# Substitutions in a nanobody against a PDZ domain of human PDZD7

An arginine on a β-strand, offering a positive charge, a long side chain and accessible backbone, marked the site examined on the PDZ domain of human PDZ domain-containing protein 7. All structures and outcomes were computed rather than measured, so every binding effect is a prediction.

Target sequence: SVRVEKSPAGRLGFSVRGGSEHGLGIFVSKVEEGSSAERAGLCVGDKITEVNGLSLESTTMGSAVKVLTSSSRLHMMVRRMGR

Starting nanobody: EVQLVESGGGLVQPGGSLTLSCAASGFISSILIMAWYRQAPGKKRELVAFISNGGLRLYMDSVKGRFTISRDNAKNSVYLQMNSLRAEDTAVYYCAALLRTSDDLSWGQGTLVTVSS

This is the structural model for those sequences.
Amino acid sequence: SVRVEKSPAGRLGFSVRGGSEHGLGIFVSKVEEGSSAERAGLCVGDKITEVNGLSLESTTMGSAVKVLTSSSRLHMMVRRMGR
Amino acid sequence: EVQLVESGGGLVQPGGSLTLSCAASGFISSILIMAWYRQAPGKKRELVAFISNGGLRLYMDSVKGRFTISRDNAKNSVYLQMNSLRAEDTAVYYCAALLRTSDDLSWGQGTLVTVSS
Repeated sequence: SVRVEKSPAGRLGFSVRGGSEHGLGIFVSKVEEGSSAERAGLCVGDKITEVNGLSLESTTMGSAVKVLTSSSRLHMMVRRMGR
Repeated sequence: EVQLVESGGGLVQPGGSLTLSCAASGFISSILIMAWYRQAPGKKRELVAFISNGGLRLYMDSVKGRFTISRDNAKNSVYLQMNSLRAEDTAVYYCAALLRTSDDLSWGQGTLVTVSS
């Protein structure tokens, strides 16, 4: 699992792409240097499967963004390479 | 901007095999995921398999064990090895890329696979 806190300025520290409108999950597209996301070990290409107990396996991009912006503290489950 | 060119489609008998290829060019460093989709006559386009830039692979349930997605980074190409083909695999297969820089997928032209005796 990965825990990410928004910066004092309210920024996530990472960006996402994908969504169920494409038949895809939600994937990390950018991790900002110096962010909580980077320190927590989040990497470009990670698939985010769950945030704060809510599954992102079948969410639209819009719904995923809403979930990711709904809290200052995110407890995320990610999947990287088929390990 | 990424350009995707598929090849390898054709007519094959049930139980047969085909390898589809997709060559990527352009701003390929922006590619997050390469994927294969298919669209059978009268059906919605559906994801078949993907491979992420980190090597994570995923397959739809009906093709697990029969299809294998792979990537050759030196050639900027993705392959779909299709074994034990069935009539229900008949479709136009599309290569697609999810880019870090766009919310929309980039699509190839499609290649027809017909599984018939």

Numbering is sequential along each chain, and residues belong to the binder unless assigned to the target. In the starting design, CDR3 surrounded that arginine, target Arg17, and reached a helix at target His22. Ile33, Leu47 and Phe50 covered a hydrophobic patch formed by target Leu24 and Phe27, while Leu56 in CDR2 lay against target Lys47 and Met81. Each candidate was made from and compared with the incumbent, the best design up to that point.

## 1. L56F

In this binder, L56F reduced predicted binding. Leu56 had rested against target Lys47 and Met81. An aromatic ring may have fitted there less well, but the candidate gave no reliable pose in which to check this.

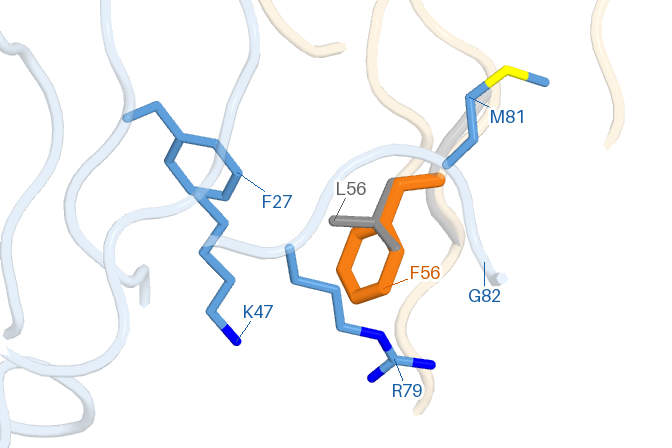
L56F is overlaid on the incumbent's pose, with the old side chain gray, the new one orange and target residues, including Lys47 and Met81, blue. Only one of the repeated predictions is pictured each time, with dashes for its possible hydrogen bonds; the discussion ignores those that don't recur across predictions.

## 2. G54A and L105P

Following G54A and L105P, modelled binding was reduced. Gly54 had only grazed target Met81, whereas Leu105 had packed against target His22. Both substitutions restrict the backbone, but with the complex uncertain, neither could be singled out.

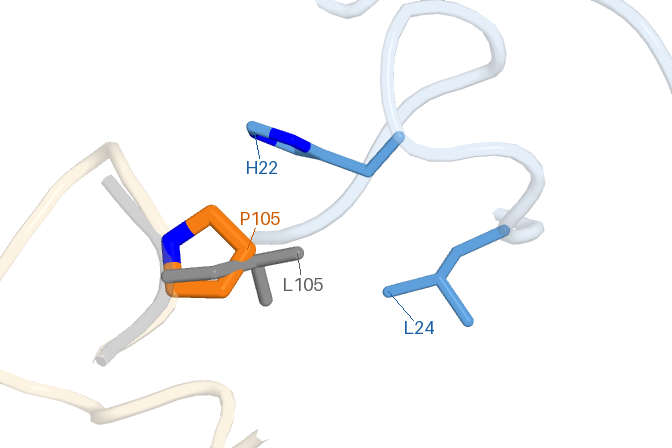
L105P is overlaid on the incumbent's pose beside target His22 and Leu24.

## 3. L99S and T101G

Relative to the incumbent, L99S with T101G was predicted to be detrimental. Both original residues had only marginal contact with target Arg17, and no dependable pose emerged, so the contacts did not explain the loss.

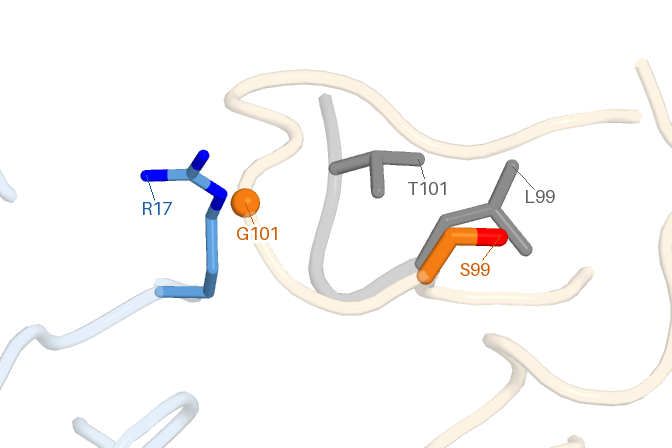
L99S and T101G are overlaid on the incumbent's pose near target Arg17.

## 4. L56F, R100Y and T101R

Together, L56F, R100Y and T101R lowered computed binding. Arg100 had made a backbone hydrogen bond to target Arg17 and leaned on target Ser29, while Thr101 was peripheral. The candidate could not be placed reliably, and L56F had already been unfavorable alone.

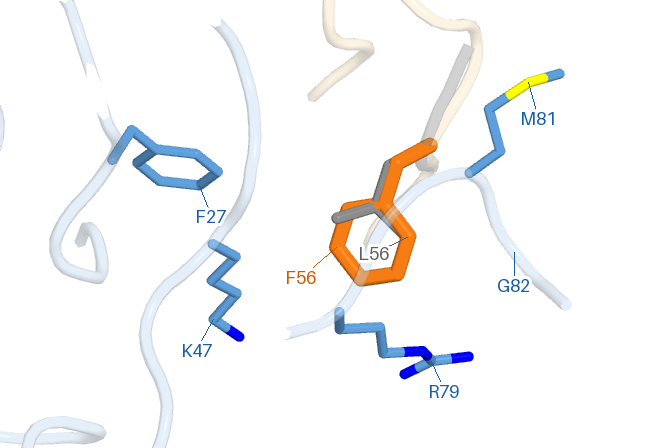
L56F is overlaid on the incumbent's pose near target Lys47, Arg79 and Met81.

## 5. L32F and T101Q

After L32F and T101Q, predicted binding was weaker. Leu32 had lightly touched a broad target surface that included Arg17, Phe27, Val28 and Ser29. Phenylalanine may have been too bulky there, although the new pose was too uncertain to tell.

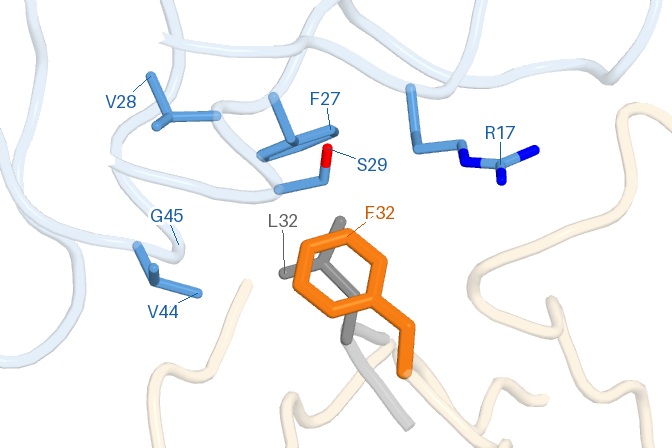
L32F is shown with target Arg17, Phe27, Val28 and Ser29.

## 6. I33V, L99F and D103S

The combination of I33V, L99F and D103S was expected to impair binding. It shortened the side chain covering target Phe27, enlarged a peripheral one, and removed the carboxylate paired with target Arg17. No trustworthy complex resulted, and the effects could not be separated.

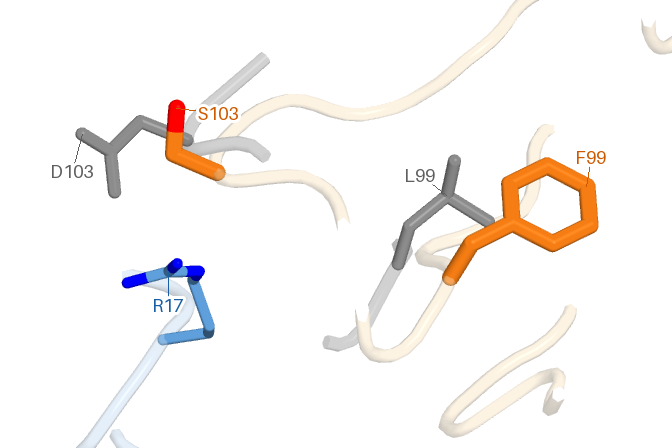
D103S and L99F are overlaid on the incumbent's pose around target Arg17.

## 7. S102I and L105K

In this binder, S102I with L105K weakened modelled binding. Ser102 had formed a backbone hydrogen bond with target Arg17, and Leu105 had given target His22 a nonpolar partner. A branched residue or a new charge could have disturbed this stretch of CDR3, but the binding geometry was unresolved.

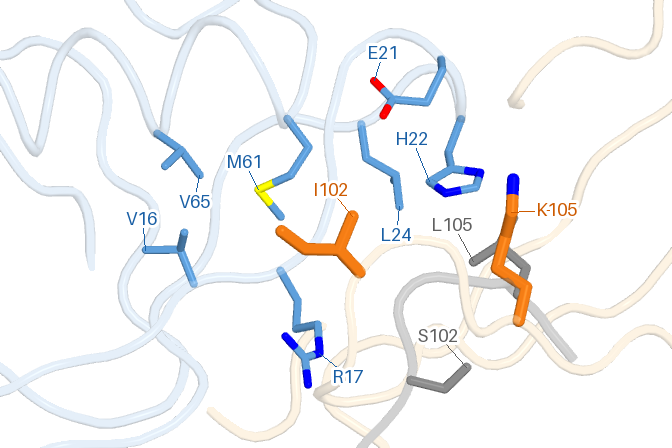
S102I and L105K are overlaid on the incumbent's pose near target Arg17 and His22.

## 8. I33F, N53T and L105P

Following I33F, N53T and L105P, computed binding fell. Ile33 and Leu105 had packed against target Phe27 and His22, respectively, while Asn53 had merely brushed target Gly45. Disrupted packing was a plausible cause, though no reliable pose supported it. The starting design remained the incumbent.

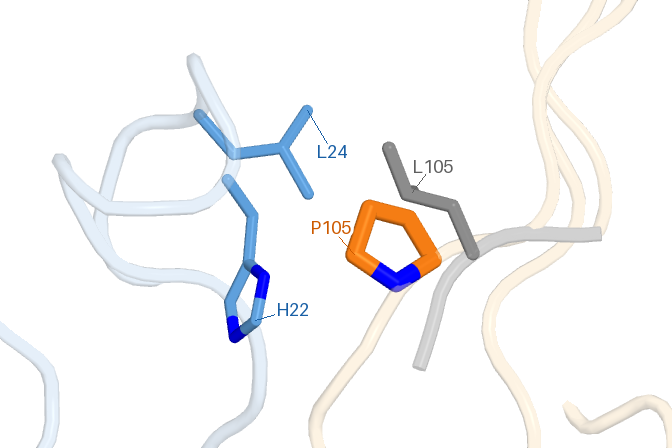
L105P is shown beside target His22 and Leu24.

## 9. L56I, L58E and R100S

Relative to the incumbent, L56I, L58E and R100S were predicted to be strongly beneficial, and all were carried forward. Leu58 had scarcely reached target Lys47, whereas Glu58 formed salt bridges with target Lys47 and Arg79, despite the like charge of target Glu57 nearby. Ser100 kept the backbone hydrogen bond to target Arg17 but gave up packing against target Ser29. Ile56 contacted target Arg79 in place of Lys47 and Met81, and Ile33 gained contact with target Leu24.

Matching an acid to this basic patch was the likeliest source of the gain, although the substitutions were not tested separately.

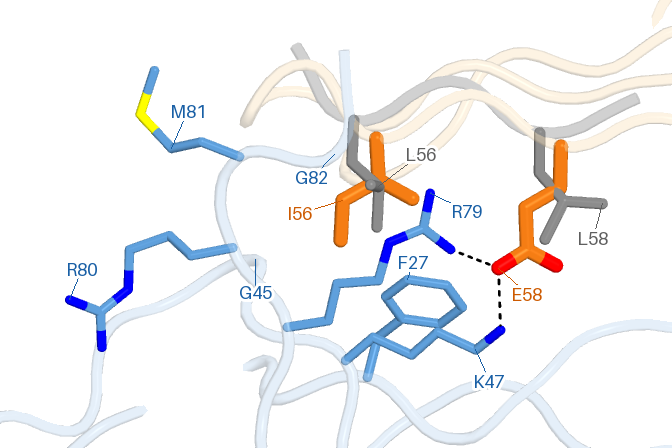
L56I and L58E are shown with target Lys47, Arg79 and Met81.

## 10. I56L

In this background, I56L boosted predicted binding and gave the new incumbent. The restored leucine kept contact with target Arg79 and regained target Lys47 and Met81, while Ile33 lost its contact with target Leu24. Leucine branches farther from the backbone than isoleucine, which probably let it lie better along the nonpolar portions of these long side chains.

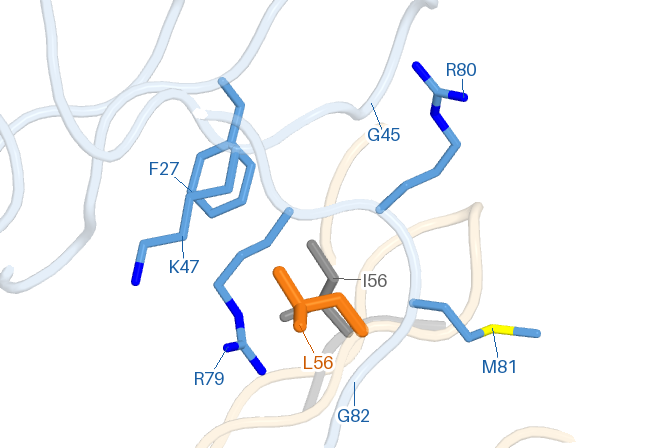
I56L is shown among target Lys47, Arg79 and Met81.

## 11. N53F and L56F

After N53F and L56F, modelled binding was reduced. Phe56 met the same target residues as leucine had, and Phe53 only skimmed target Val44. The added bulk brought no new partners, but the contacts showed no clear reason for the decline.

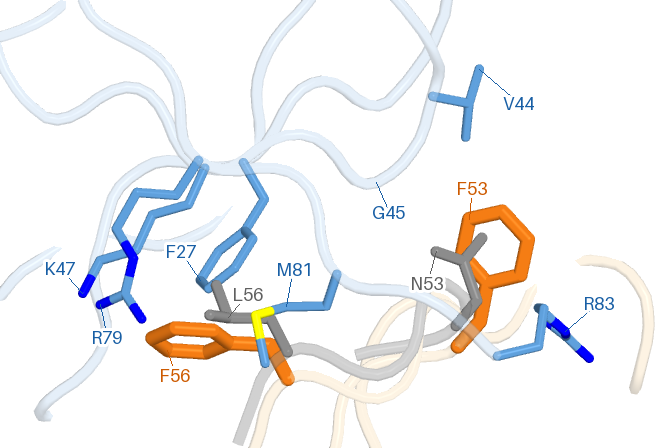
N53F and L56F are shown with target Val44, Lys47, Arg79 and Met81.

## 12. L56I, S100R and D103T

The set L56I, S100R and D103T was computed to be detrimental. Ile56 again lacked contact with target Lys47 and Met81. Thr103 kept the backbone hydrogen bond to target His22 but replaced the salt bridge to target Arg17 with packing. Arg100 regained target Ser29, and contacts shifted elsewhere, notably at Leu32 and Leu98. The previous comparison of isoleucine with leucine suggested that position 56 contributed to the loss.

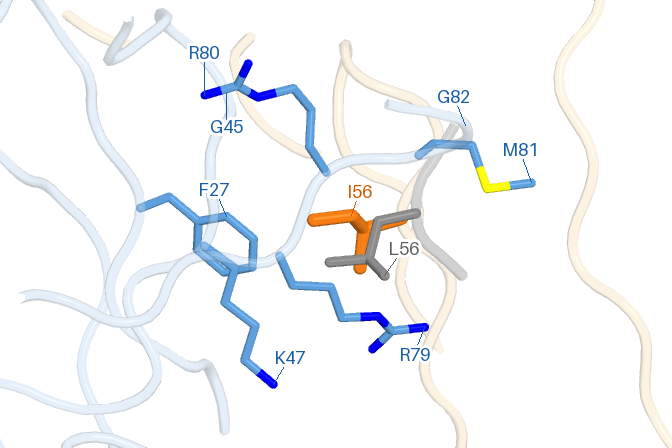
L56I is shown near target Lys47, Arg79 and Met81.

## 13. F50Y, S52N and L105K

In this binder, F50Y, S52N and L105K sharply reduced predicted binding. Tyr50 covered target Leu24 and Phe27, Asn52 hydrogen-bonded to the backbone of target Gly45, and Lys105 exchanged packing against target His22 for a hydrogen bond.

Leu99 also gained a backbone hydrogen bond to target Arg17, but Asp103 lost its own to target His22, and Leu98 lost contact with target Gly18 and Leu24. The new polar contacts, which must repay the cost of displacing water, apparently did not compensate.

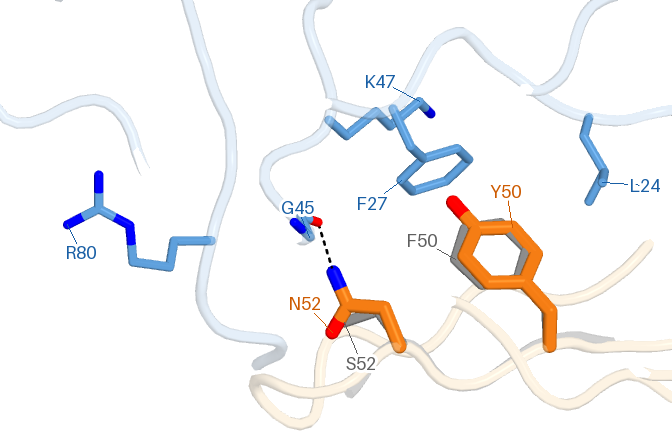
F50Y and S52N are shown with target Leu24, Phe27 and Gly45.

## 14. R57T and D103N

Following R57T and D103N, predicted binding was enhanced, and the candidate became the incumbent. Asn103 gave up the salt bridge but packed against target Arg17, kept the backbone hydrogen bond to target His22, and added a hydrogen bond to the backbone of target Gly18. Unlike a carboxylate, its amide can donate as well as accept such bonds. Leu98 again lost contact with target Gly18 and Leu24, so that loss alone was unlikely to explain the preceding result.

Position 57 stayed peripheral, although removing a positive charge near target Arg79 may have helped. Neither substitution could be credited alone.

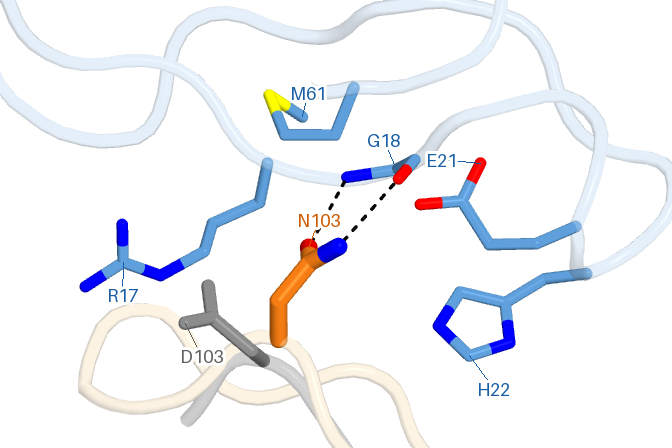
D103N is shown with target Arg17, Gly18 and His22.

## 15. F50M, N103Y and L105Q

Relative to the incumbent, F50M, N103Y and L105Q were expected to be unfavorable. Met50 preserved contact with target Leu24 and Phe27, and Gln105 both packed against and hydrogen-bonded to target His22. Tyr103 lost the hydrogen bond to target Gly18, a possible cause that was not isolated.

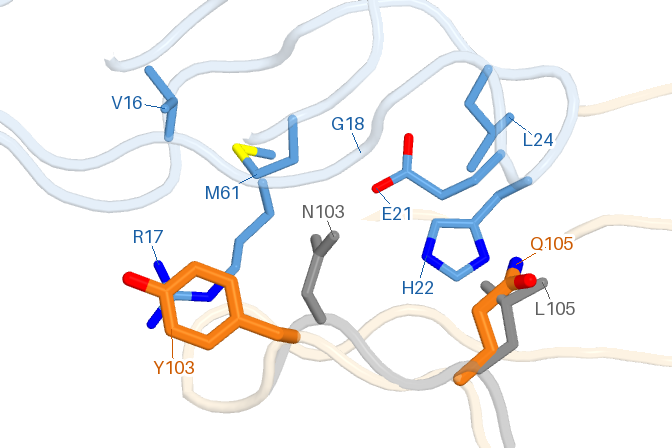
N103Y and L105Q are shown near target Arg17, Gly18 and His22.

## 16. E58P and L99D

Together, E58P and L99D greatly weakened modelled binding. Pro58 made no lasting target contact, so the salt bridges to target Lys47 and Arg79 disappeared. Asp99, like the leucine before it, hardly engaged target Arg17. The pair left net charge unchanged, suggesting that the location of the acid mattered, although proline may also have strained the backbone.

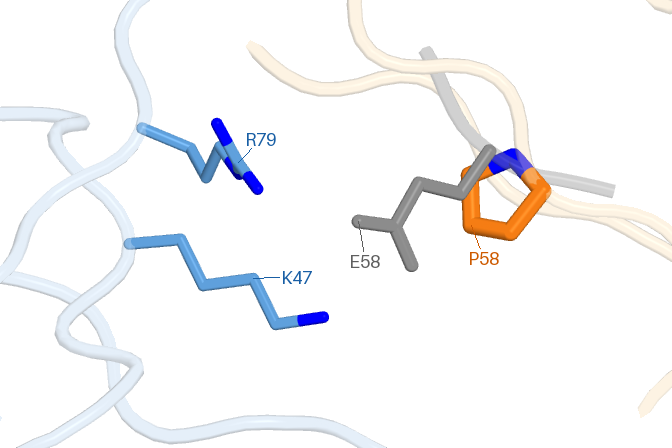
E58P is shown beside target Lys47 and Arg79.

## 17. I33F, N53S and S100R

After I33F, N53S and S100R, computed binding was much reduced. Phe33 lay against target Leu24 instead of Phe27, while Leu56 picked up target Phe27 and Met81. Ser53 remained marginal, and Arg100 retained the backbone hydrogen bond to target Arg17. The larger ring may have upset the fit over the hydrophobic patch, though the added positive charge could also have contributed.

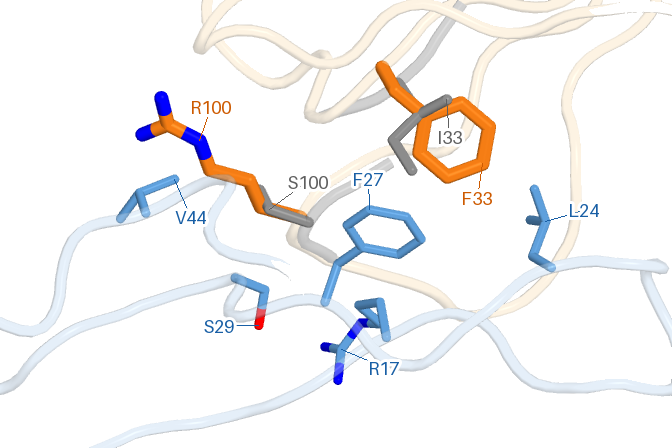
I33F and S100R are shown with target Arg17, Leu24, Phe27 and Ser29.

## 18. L98Q

On its own, L98Q was predicted to be strongly detrimental. Gln98 still packed against target Arg17 and gained a hydrogen bond to the backbone of target Gly18. Asn103 lost both of those interactions and hydrogen-bonded to target Arg17 instead. The new amide thus appeared to compete with Asn103 in a space better suited to a nonpolar side chain.

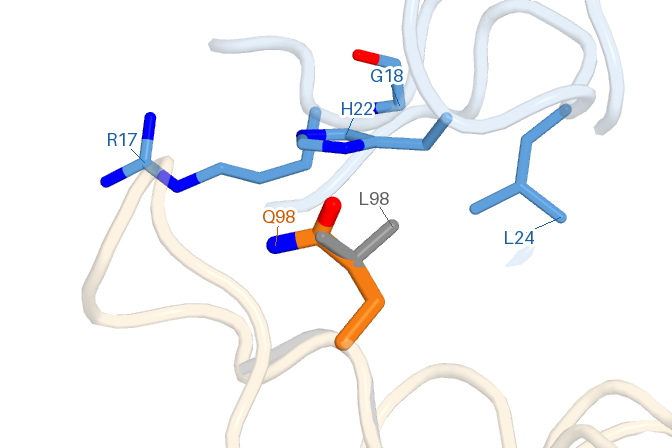
L98Q is shown among target Arg17, Gly18, His22 and Leu24.

## 19. L98A, L99F and S102K

In this binder, L98A, L99F and S102K markedly lowered predicted binding. Leu98 had packed against target Arg17, which Leu99 and Ser102 had only brushed. Truncating Leu98 or placing lysine near that arginine could each have been costly, but no credible pose was obtained.

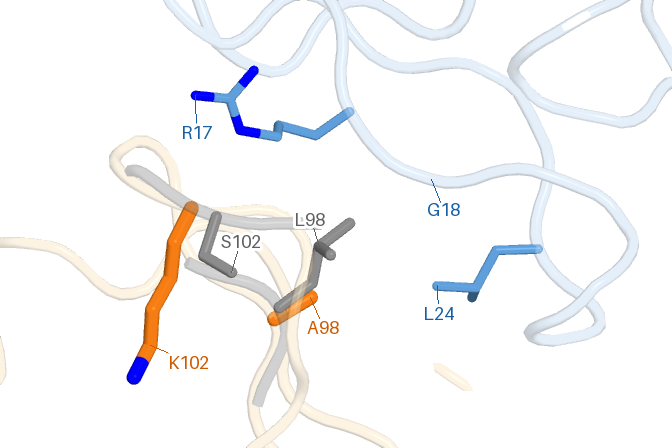
L98A and S102K are shown with target Arg17, Gly18 and Leu24.

## The best design and the target's preferences

Candidate 14 was the best overall. It differed from the start by R57T, L58E, R100S and D103N, had a confidently modelled interface, and was predicted to bind far better.

Final sequence: EVQLVESGGGLVQPGGSLTLSCAASGFISSILIMAWYRQAPGKKRELVAFISNGGLTEYMDSVKGRFTISRDNAKNSVYLQMNSLRAEDTAVYYCAALLSTSNDLSWGQGTLVTVSS

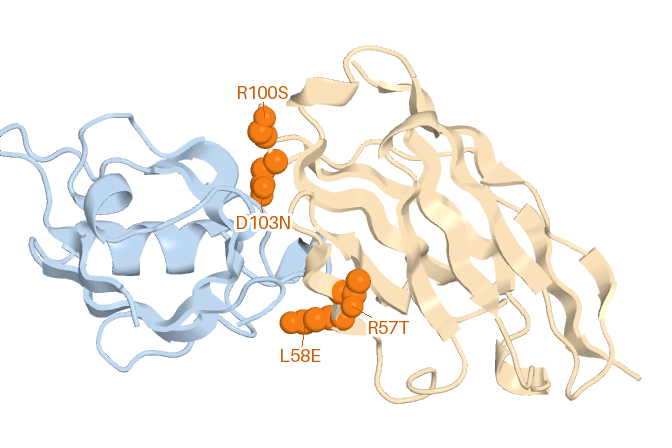
The final complex is shown with the target pale blue, the binder pale orange and the side chains that differ from the start as orange spheres.

At the basic patch of target Lys47 and Arg79, the predictions favored glutamate at binder position 58, with leucine rather than isoleucine or phenylalanine at 56. Over target Leu24 and Phe27, the preferred design kept the nonpolar cover of Ile33, Leu47 and Phe50.

Around target Arg17, the predictions favored close packing and backbone hydrogen bonds, without requiring a salt bridge. Leu32, Leu98 and Asn103 packed against it, and Ser100 supplied a backbone hydrogen bond. Asn103 also hydrogen-bonded to target Gly18 and His22, and that histidine was further held by Leu105 and by Tyr37, which, like Leu47, was never varied.

The clearest substitutions to avoid, because they were compared singly, were glutamine at 98 and phenylalanine or isoleucine at 56. Combined substitutions also argued, less directly, against proline at 58, phenylalanine at 32 or 33, and proline or lysine at 105. Added hydrogen bonds did not reliably improve predicted binding when they displaced existing contacts.